The target was an Immunity protein 30 domain-containing protein from Morganellaceae, and the sequence used may represent a single domain of it.

Target sequence: MMEKSIAVLREQLDNYIQNGYLDINSFDNPDDEAAEALTELSCTDKALCEQYCRLILESSEIGDTYLDSRCLAHLFDLNKKYSLEYVQKNVLNMSAPVLEATMEGLDMYSKTPFRTHFSTELIVNIKKRYDELASDDAIKDMLDYSYEWFERMYLIPAGLPKD

Starting minibinder, 70 residues: MIEDFTEEEEEELEEEEEEEEIEDVLERLIRYFEKYMERMRDGKFLSSKDFRRFLFSRLSLIIAKIIRLL

Predicted structure:
């Protein structure tokens, strides 16, 4: 079922970055199509997928916040060191979708030795950014699912205030 | 507080733990699915385009991870 070649995926993603669509004849949301192409690429060429994810995530002009979130989610799987550095630098200014991907990235490693590299400062800053964003009820509903696990696995064990 | 890994820590992590166990990935999938179904029953889903995009984004990533581990 996943029969697009790497060359086709590369051409499509290059076109998306340059022109804002993968296929000019599609009436689907191009950011959603880019996200699908990245998922397919992650199964066939991890290095190229990482390259596109970093390019998109580091640009304020390419894609919406959900595509950024999807890119960070891939990067937690593909390059956990880069992802750790990215979240440490950016956590206090993250959009809600990117903060959700951050908490889910920590969830991915919560039962592994890698979790010891998530500093107390990062954990505090995630809580701080959550508190800022969750003042909007719709955003709180979005984030609370992942925040409950983050709180249970990281915040409470670190001895940090829940409020 | 240490922001970067030491050279030894990086080598050890890269050599000893490169992938999640499939059982942990499946547990995470079940947790996310159950939570989203609970919110659907409470009427908090389906009325938001952004929420549906978020749900599909997370499920497709976990499914892709399962496929790679099989």
């Amino acid at each position: 079922m996943m029969e697009k070649s790497i060359a086709v995926l590369r051409e499509q993603l290059d076109n998306y970055i340059q022109n804002g669509y993968l296929d000019i004849n599609s009436f689907d949301n191009p950011d959603d199509e880019a996200a699908e192409a990245l998922t397919e690429l992650s199964c066939t060429d991890k290095a190229l997928c990482e390259q596109y994810c970093r390019l998109i995530l580091e640009s304020s002009e390419i894609g919406d916040t959900y595509l950024d979130s999807r890119c960070l989610a891939h990067l937690f799987d593909l390059n956990k060191k880069y992802s750790l550095e990215y979240v440490q630098k950016n956590v206090l200014n993250m959009s809600a979708p990117v903060l959700e991907a951050t908490m889910e990235g920590l969830d991915m490693y919560s039962k592994t030795p890698f979790r010891t590299h998530f500093s107390t400062e990062l954990i505090v800053n995630i809580k701080k950014r959550y508190d800022e964003l969750a003042s909007d009820d719709a955003i709180k509903d979005m984030l609370d699912y992942s925040y409950e696990w983050f709180e249970r696995m990281y915040l409470i064990p670190a001895g940090l205030p829940k409020d | 507080m240490i922001e970067d890994f030491t050279e030894e820590e990086e080598e050890e992590l890269e050599e000893e733990e490169e992938e999640e166990e499939i059982e942990d990935v499946l547990e995470r999938l079940i947790r996310y699915f159950e939570k989203y179904m609970e919110r659907m029953r409470d009427g908090k889903f389906l009325s938001s385009k952004d929420f549906r995009r978020f749900l599909f984004s997370r499920l497709s990533l976990i499914i892709a991870k399962i496929i790679r581990l099989l």

The site was a broad, mostly helical surface of the target. It mixed acidic residues (D32, D64, D77, E100, E104, D107), basic ones (K46, R70, K80, K111) and aromatic or nonpolar ones (Y66, M108, F114, M142, Y145, W149). Every structure and binding outcome described here was predicted by computation, and none was measured.

## Round 1

E27R/Y32R/Y36R/L61F ranked lower than the starting design. It put three arginines on binder helix 2, two of them in place of tyrosines, and enlarged a nonpolar side chain on helix 4. Neither design could be placed reliably on the target, so no contacts explained the drop. The starting design remained the current lead.

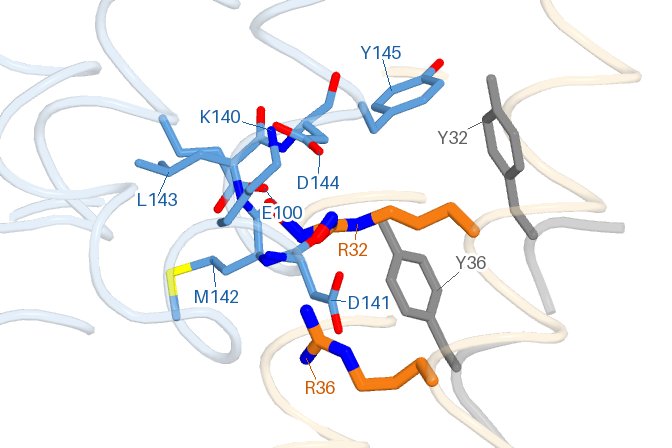
Y32R and Y36R near target E100, D141, M142 and Y145, with the old binder laid onto the new pose; old side chains are gray, new ones orange and target residues blue. Here and below, any dashes link polar atoms that lie close in one sampled model; the text follows the consensus of the predictions, so the two can differ.

## Round 2

S57G/R58K, at adjacent positions on helix 4, was predicted to improve binding. The binder now settled into a defined position, with its K58 forming salt bridges to target E100 and E104, while G57 just grazed target Y66 and R70.

Glycine has no side chain and may have let the helix lie closer to the target. Lysine kept a positive charge facing the glutamates, on a smaller end group than arginine's. Either could have been responsible, and both were carried forward in the current lead.

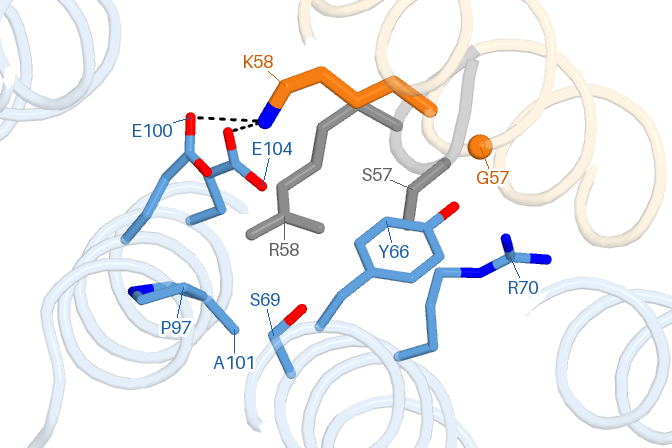
S57G and R58K with target Y66, R70, E100 and E104.

## Round 3

R31I/K35R/R53K/L61N ranked far lower than the current lead and was dropped. On helix 2 of the lead, R31 paired with target D107 and lay against W149, and K35 rested on target Y145. On helix 4, R53 made salt bridges to target D32 and D64 while leaning on Y66, and L61 sat against target R70 and H74.

The variant had no dependable placement. It removed the charge at 31, reshaped the charged groups at 35 and 53, and made 61 polar, which left several possible causes.

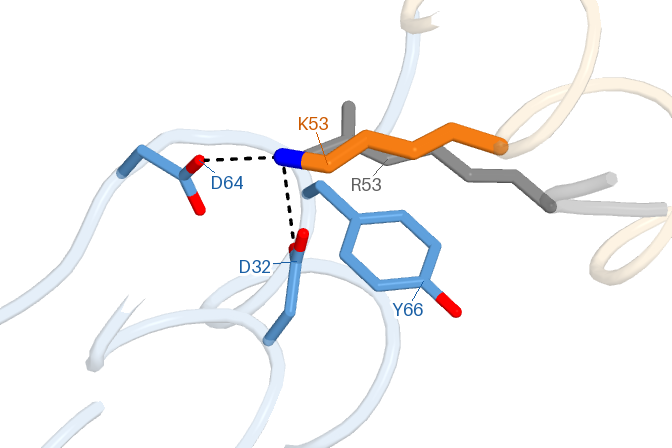
R53K with target D32, D64 and Y66.

## Round 4

With E20D/G57A, the design was expected to be a much weaker binder. In the current lead, E20 on helix 2 touched target M108, and G57 lay just within reach of target Y66 and R70. The variant no longer docked convincingly.

Both changes were chemically small. Alanine's methyl group may have obstructed the close approach of helix 4, which would fit the uncertain placement of the earlier designs with serine there. The shorter aspartate at 20 could also have contributed. Neither change was kept.

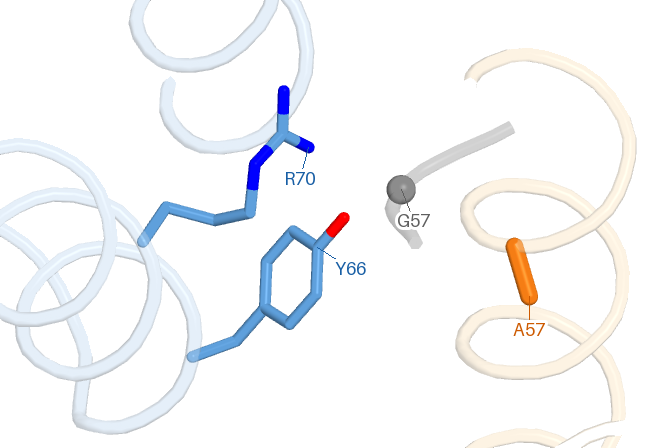
G57A beside target Y66 and R70, with the variant laid onto the earlier design's pose.

## Round 5

E17R/E19T/R53K/S60N was predicted to impair binding severely, and the current lead stood. Before the changes, binder loop residue E17 only brushed target P113, E19 sat near the like-charged target D77, and S60 made glancing contact with target T39 and R70. Afterwards the binder's position was unresolved.

Of the four, R53 had the most to lose. Arginine's flat guanidinium group can spread hydrogen bonds across neighbouring carboxylates such as target D32 and D64, and lysine may have been a poor substitute despite its charge. As in round 3, other changes accompanied it, so this remained an inference.

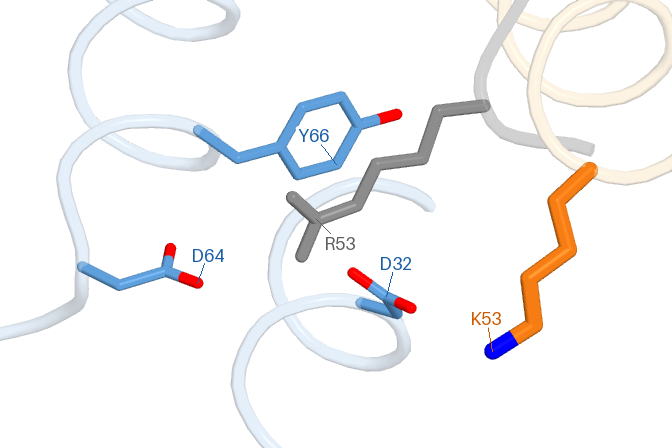
R53K among target D32, D64 and Y66, with the variant superposed on the earlier design's pose.

## Round 6

Y36I/R68L made the design less likely to bind, by the model. Near the end of helix 4, R68 had lain along target K46 and formed a salt bridge with target D77. Leucine kept the K46 contact but could not pair with the aspartate. Position 36 had no consistent target contact as either tyrosine or isoleucine.

The binder also shifted, losing the hydrogen bond from its E18 to the target F114 backbone and the contact of its R28 with target M108. The missing salt bridge was the most direct explanation, although an indirect effect of Y36I was possible. Both changes were discarded.

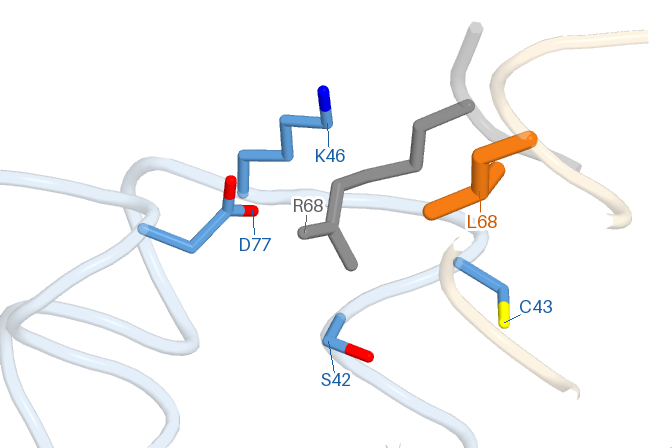
R68L with target S42, C43, K46 and D77.

## Round 7

E18S/R28H/K35Y/R39K ranked about level with the current lead and was not adopted. Where R28 had simply rested on target M108, H28 kept that contact and added hydrogen bonds to target E104 and D107. In contrast, S18 gave up the glutamate's contacts with target K80, P113 and F114. Y35 met target Y145 as the lysine had, and position 39 still only skimmed target D141.

As the binder moved, its F45 and F51 reached target D141 and M142, respectively, but its E27 lost a salt bridge to target K111. Gains and losses may have cancelled.

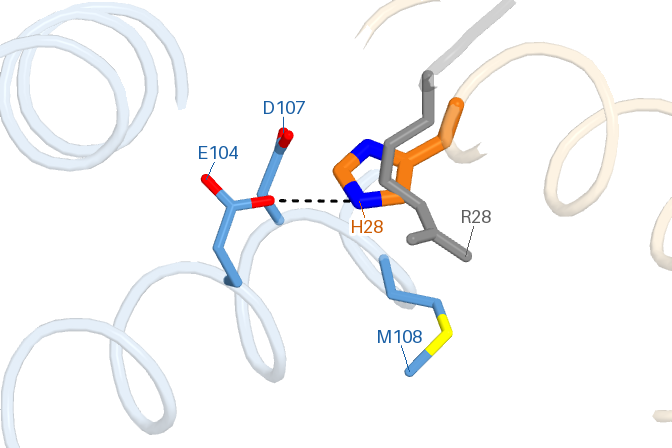
R28H with target E104, D107 and M108.

## Round 8

Predicted binding was essentially unchanged by E14R/E17N/R39M/L61F, so the current lead stayed. N17 traded a faint contact with target P113 for a hydrogen bond to the target D77 backbone and packing against L78, N79 and K80. F61 lay on target A73 and H74, where leucine had met R70 and H74. Neither R14 nor M39 engaged the target steadily.

The accompanying shift brought binder F5 onto target H117 but cost binder E18 its contact with target K80 and its hydrogen bond to F114. A larger nonpolar residue at 61 appeared tolerable in this combination.

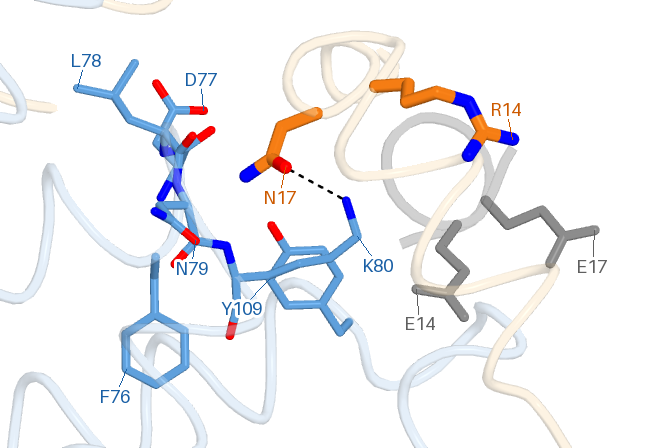
E17N and E14R near target D77, L78, N79 and K80, with the old binder laid onto the new pose.

## Round 9

E17W/R28I/Y36F/R53M was predicted to bind far more weakly and was set aside. All four changes made the binder more hydrophobic, and no reliable complex emerged. R28 had contacted target M108, while E17 and Y36 had contributed little directly.

Methionine could mimic the aliphatic stem of R53 against target Y66, but had no charge to offer target D32 and D64. That loss was a plausible cause, though it was not tested alone.

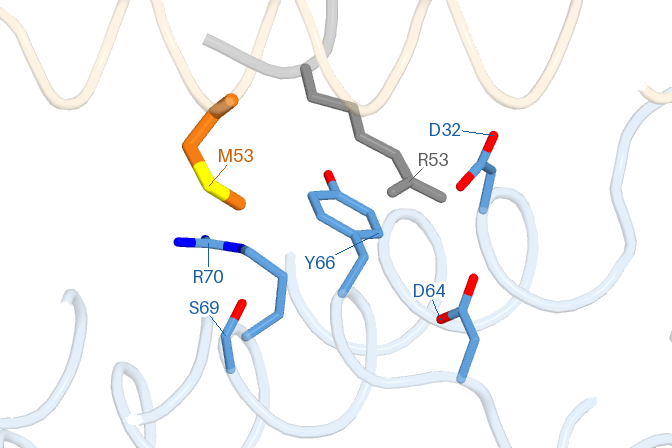
R53M with target D32, D64, Y66, S69 and R70.

## Round 10

E18K/E20L/R39D/L61R left the design much less likely to bind, by the model, and the current lead was retained. The variant's position on the target was uncertain, leaving only the old contacts as evidence.

These suggested charge repulsion. E18K put a positive residue where the binder had met target K80, L61R did the same beside target R70, and R39D placed an acid near target D141. E20L also altered a contact with target M108. Their individual effects could not be separated.

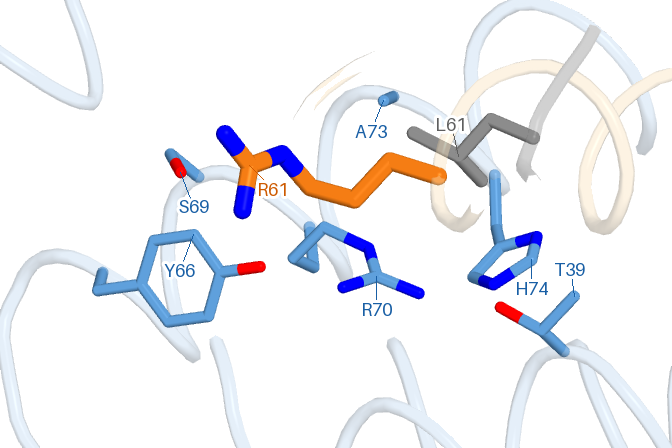
L61R near target R70, A73 and H74, with the variant laid onto the earlier design's pose.

## Round 11

E7Q/V25K/R28H/Y32S ranked higher and became the current lead. On helix 2, the long side chain of K25 reached target M108 and Y109, whereas valine had found no steady partner. H28 nestled against target E104, D107 and M108 and hydrogen-bonded to D107. Y32 had touched target E104 and bonded to D107, and the smaller S32 bonded to E104 instead. Position 7 stayed out of the interface.

The binder repositioned, gaining a salt bridge from its K35 to target E104 and relieving the like-charge approach of its E19 to target D77. R28H had also appeared in the neutral round 7, so any benefit from it seemed to depend on the accompanying changes.

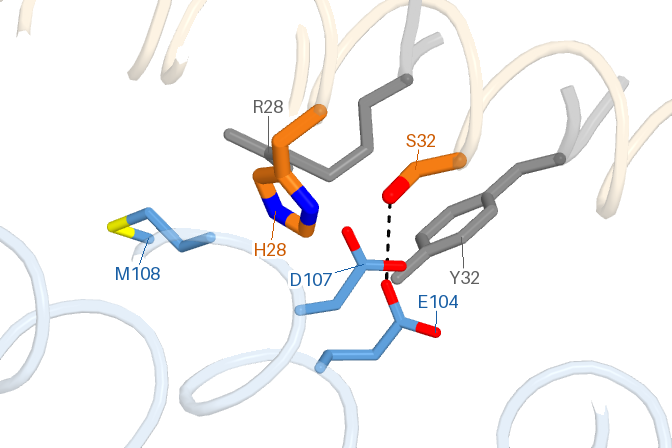
R28H and Y32S with target E104, D107 and M108.

## Round 12

I2M/D24E/K35Y/S60A was expected to be a stronger binder, and all four changes entered the current lead. Y35 kept the contact with target Y145 but gave up the lysine's salt bridges to target E104 and D107. A60 lost the serine's hydrogen bond to target E36 and only grazed T39. E24 retained target K111 but not T112, and M2 had no steady partner at this stage.

Those local losses did not explain the gain, but a shift of the binder might have. Its S32 and Y36 joined Y35 around target Y145, its H28 bonded to target E104, and its R31 no longer crowded the positive target K111.

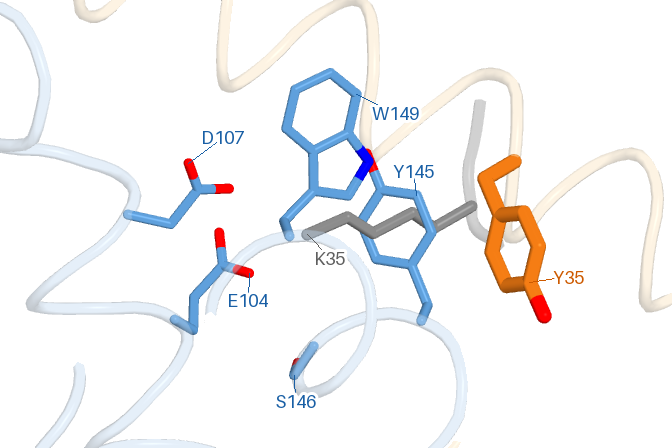
K35Y with target E104, D107, Y145 and W149.

## Round 13

The E10W/F51N variant was predicted to bind more tightly and took over as the current lead. On helix 1, E10 had made no lasting contact, whereas W10 lay against target K80, K81, L84 and F114. A broad indole ring suits such a patch of nonpolar side chains and lysine stems. On helix 4, N51 lost the phenylalanine's contact with target M142.

Elsewhere, binder E24 and R39 gained salt bridges to target K111 and D141, respectively. The tryptophan looked the likelier source of the improvement, but no variant separated the two changes.

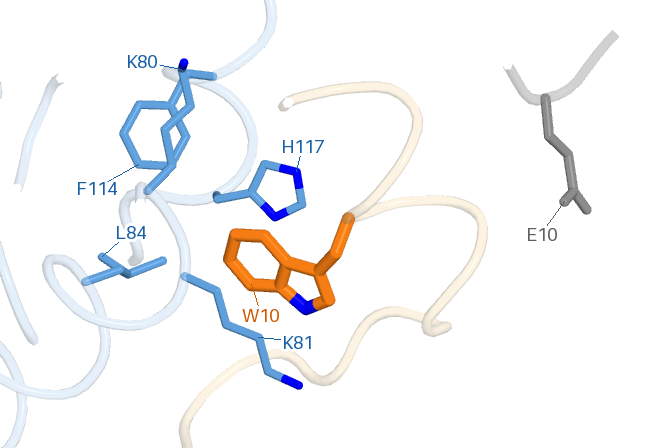
E10W with target K80, K81, L84, F114 and H117, the old binder being superposed on the new pose.

## Round 14

M1Q/F5Q/Y35H/L61K ranked much lower and was rejected. Q1 lost a marginal contact with target E121, and Q5 lost the phenylalanine's packing against target H117. H35 still met target Y145. K61 remained against target R70 and A73 but no longer reached H74.

Hydrogen bonds from binder S32 to target Y145 and from the binder G57 backbone to target R70 also disappeared. A positive charge beside R70 may have unsettled helix 4, in keeping with round 10, though the changes at 5 and 35 could have shared the blame.

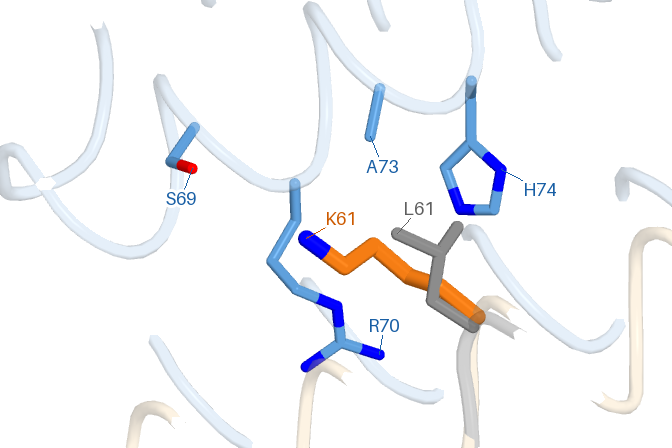
L61K with target S69, R70, A73 and H74.

## Round 15

E3L/K44E made no appreciable difference to predicted binding and was not carried forward. Position 3 in the N-terminal loop and position 44 on helix 3 lacked steady target contacts both before and after. That probably explained why removing one charge and reversing another mattered so little.

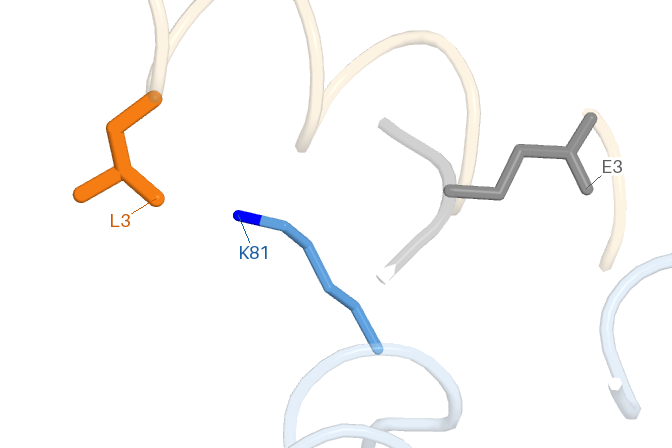
E3L and target K81, with the old binder laid onto the new pose.

## Round 16

E14P/E24Q/Y35R/F54Y was predicted to impair binding sharply, and the current lead was kept. In the lead, E14 and E24 formed salt bridges with target K80 and K111, respectively, Y35 lay on target Y145, and F54 sat against target E100 and M142.

The variant could not be docked with confidence. It removed the acids at 14 and 24, and proline may also have distorted helix 1. Arginine at 35 and an added hydroxyl at 54 were further possible causes.

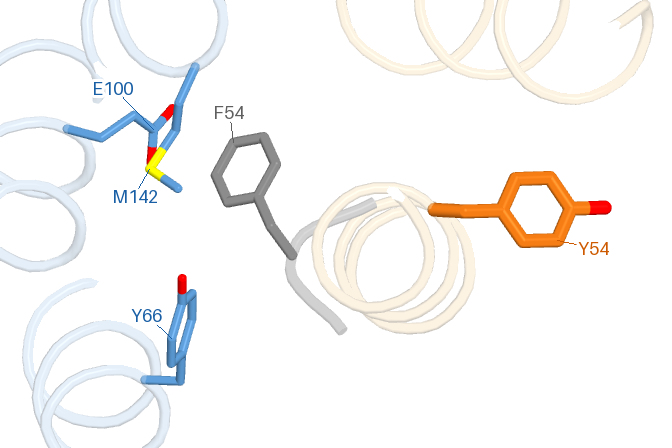
F54Y near target Y66, E100 and M142, with the variant laid onto the earlier design's pose.

## The best design

The design from round 13 was the best overall. It ranked far higher than the start and had a confidently predicted interface, combining the changes from rounds 2, 11, 12 and 13.

Final sequence: MMEDFTQEEWEELEEEEEEEEIEEKLEHLIRSFEYYMERMRDGKFLSSKDNRRFLFGKLALIIAKIIRLL

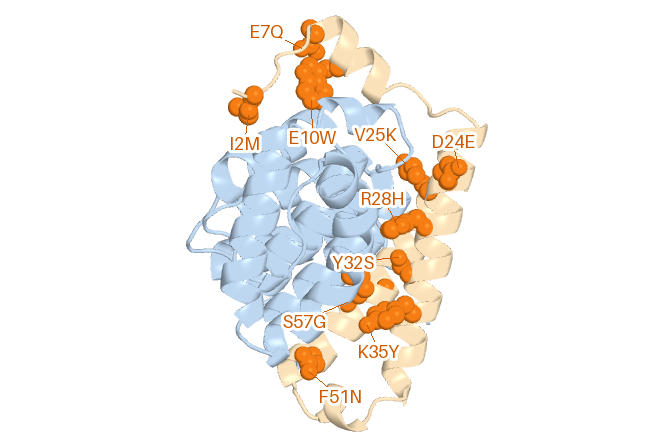
The whole final complex, with the target pale blue, the binder pale orange and side chains that differ from the start as orange spheres.

## What the target wants from a binder

Because changes always came in groups, preferences at single positions were inferred. On binder helix 4, the predictions favored positive side chains facing the target's acids: arginine at 53 for D32 and D64, lysine at 58 for E100, and lysine at 65 and arginine at 68 for D77. Between them, they favored phenylalanine at 54 against target M142, glycine at 57 beside target R70, and a nonpolar residue at 61 over target A73 and H74.

On helix 2, the favored arrangement had an acid at 24 for target K111, lysine at 25 across target M108 and Y109, and histidine at 28 by target E104 and D107. Serine at 32 and tyrosines at 35 and 36 gathered around target Y145. Helix 1 extended the interface with a large aromatic at 10 on target L84 and F114 and a glutamate at 14 for target K80.

The predictions disfavored designs that replaced binder R53, enlarged G57, made position 61 polar or charged, removed the charge at 68 or put proline into helix 1. Changes at binder E20 or Y36, and arginine at 35, also appeared only in lower-ranked designs. Even conservative swaps deserved caution where the binder lay close to the target.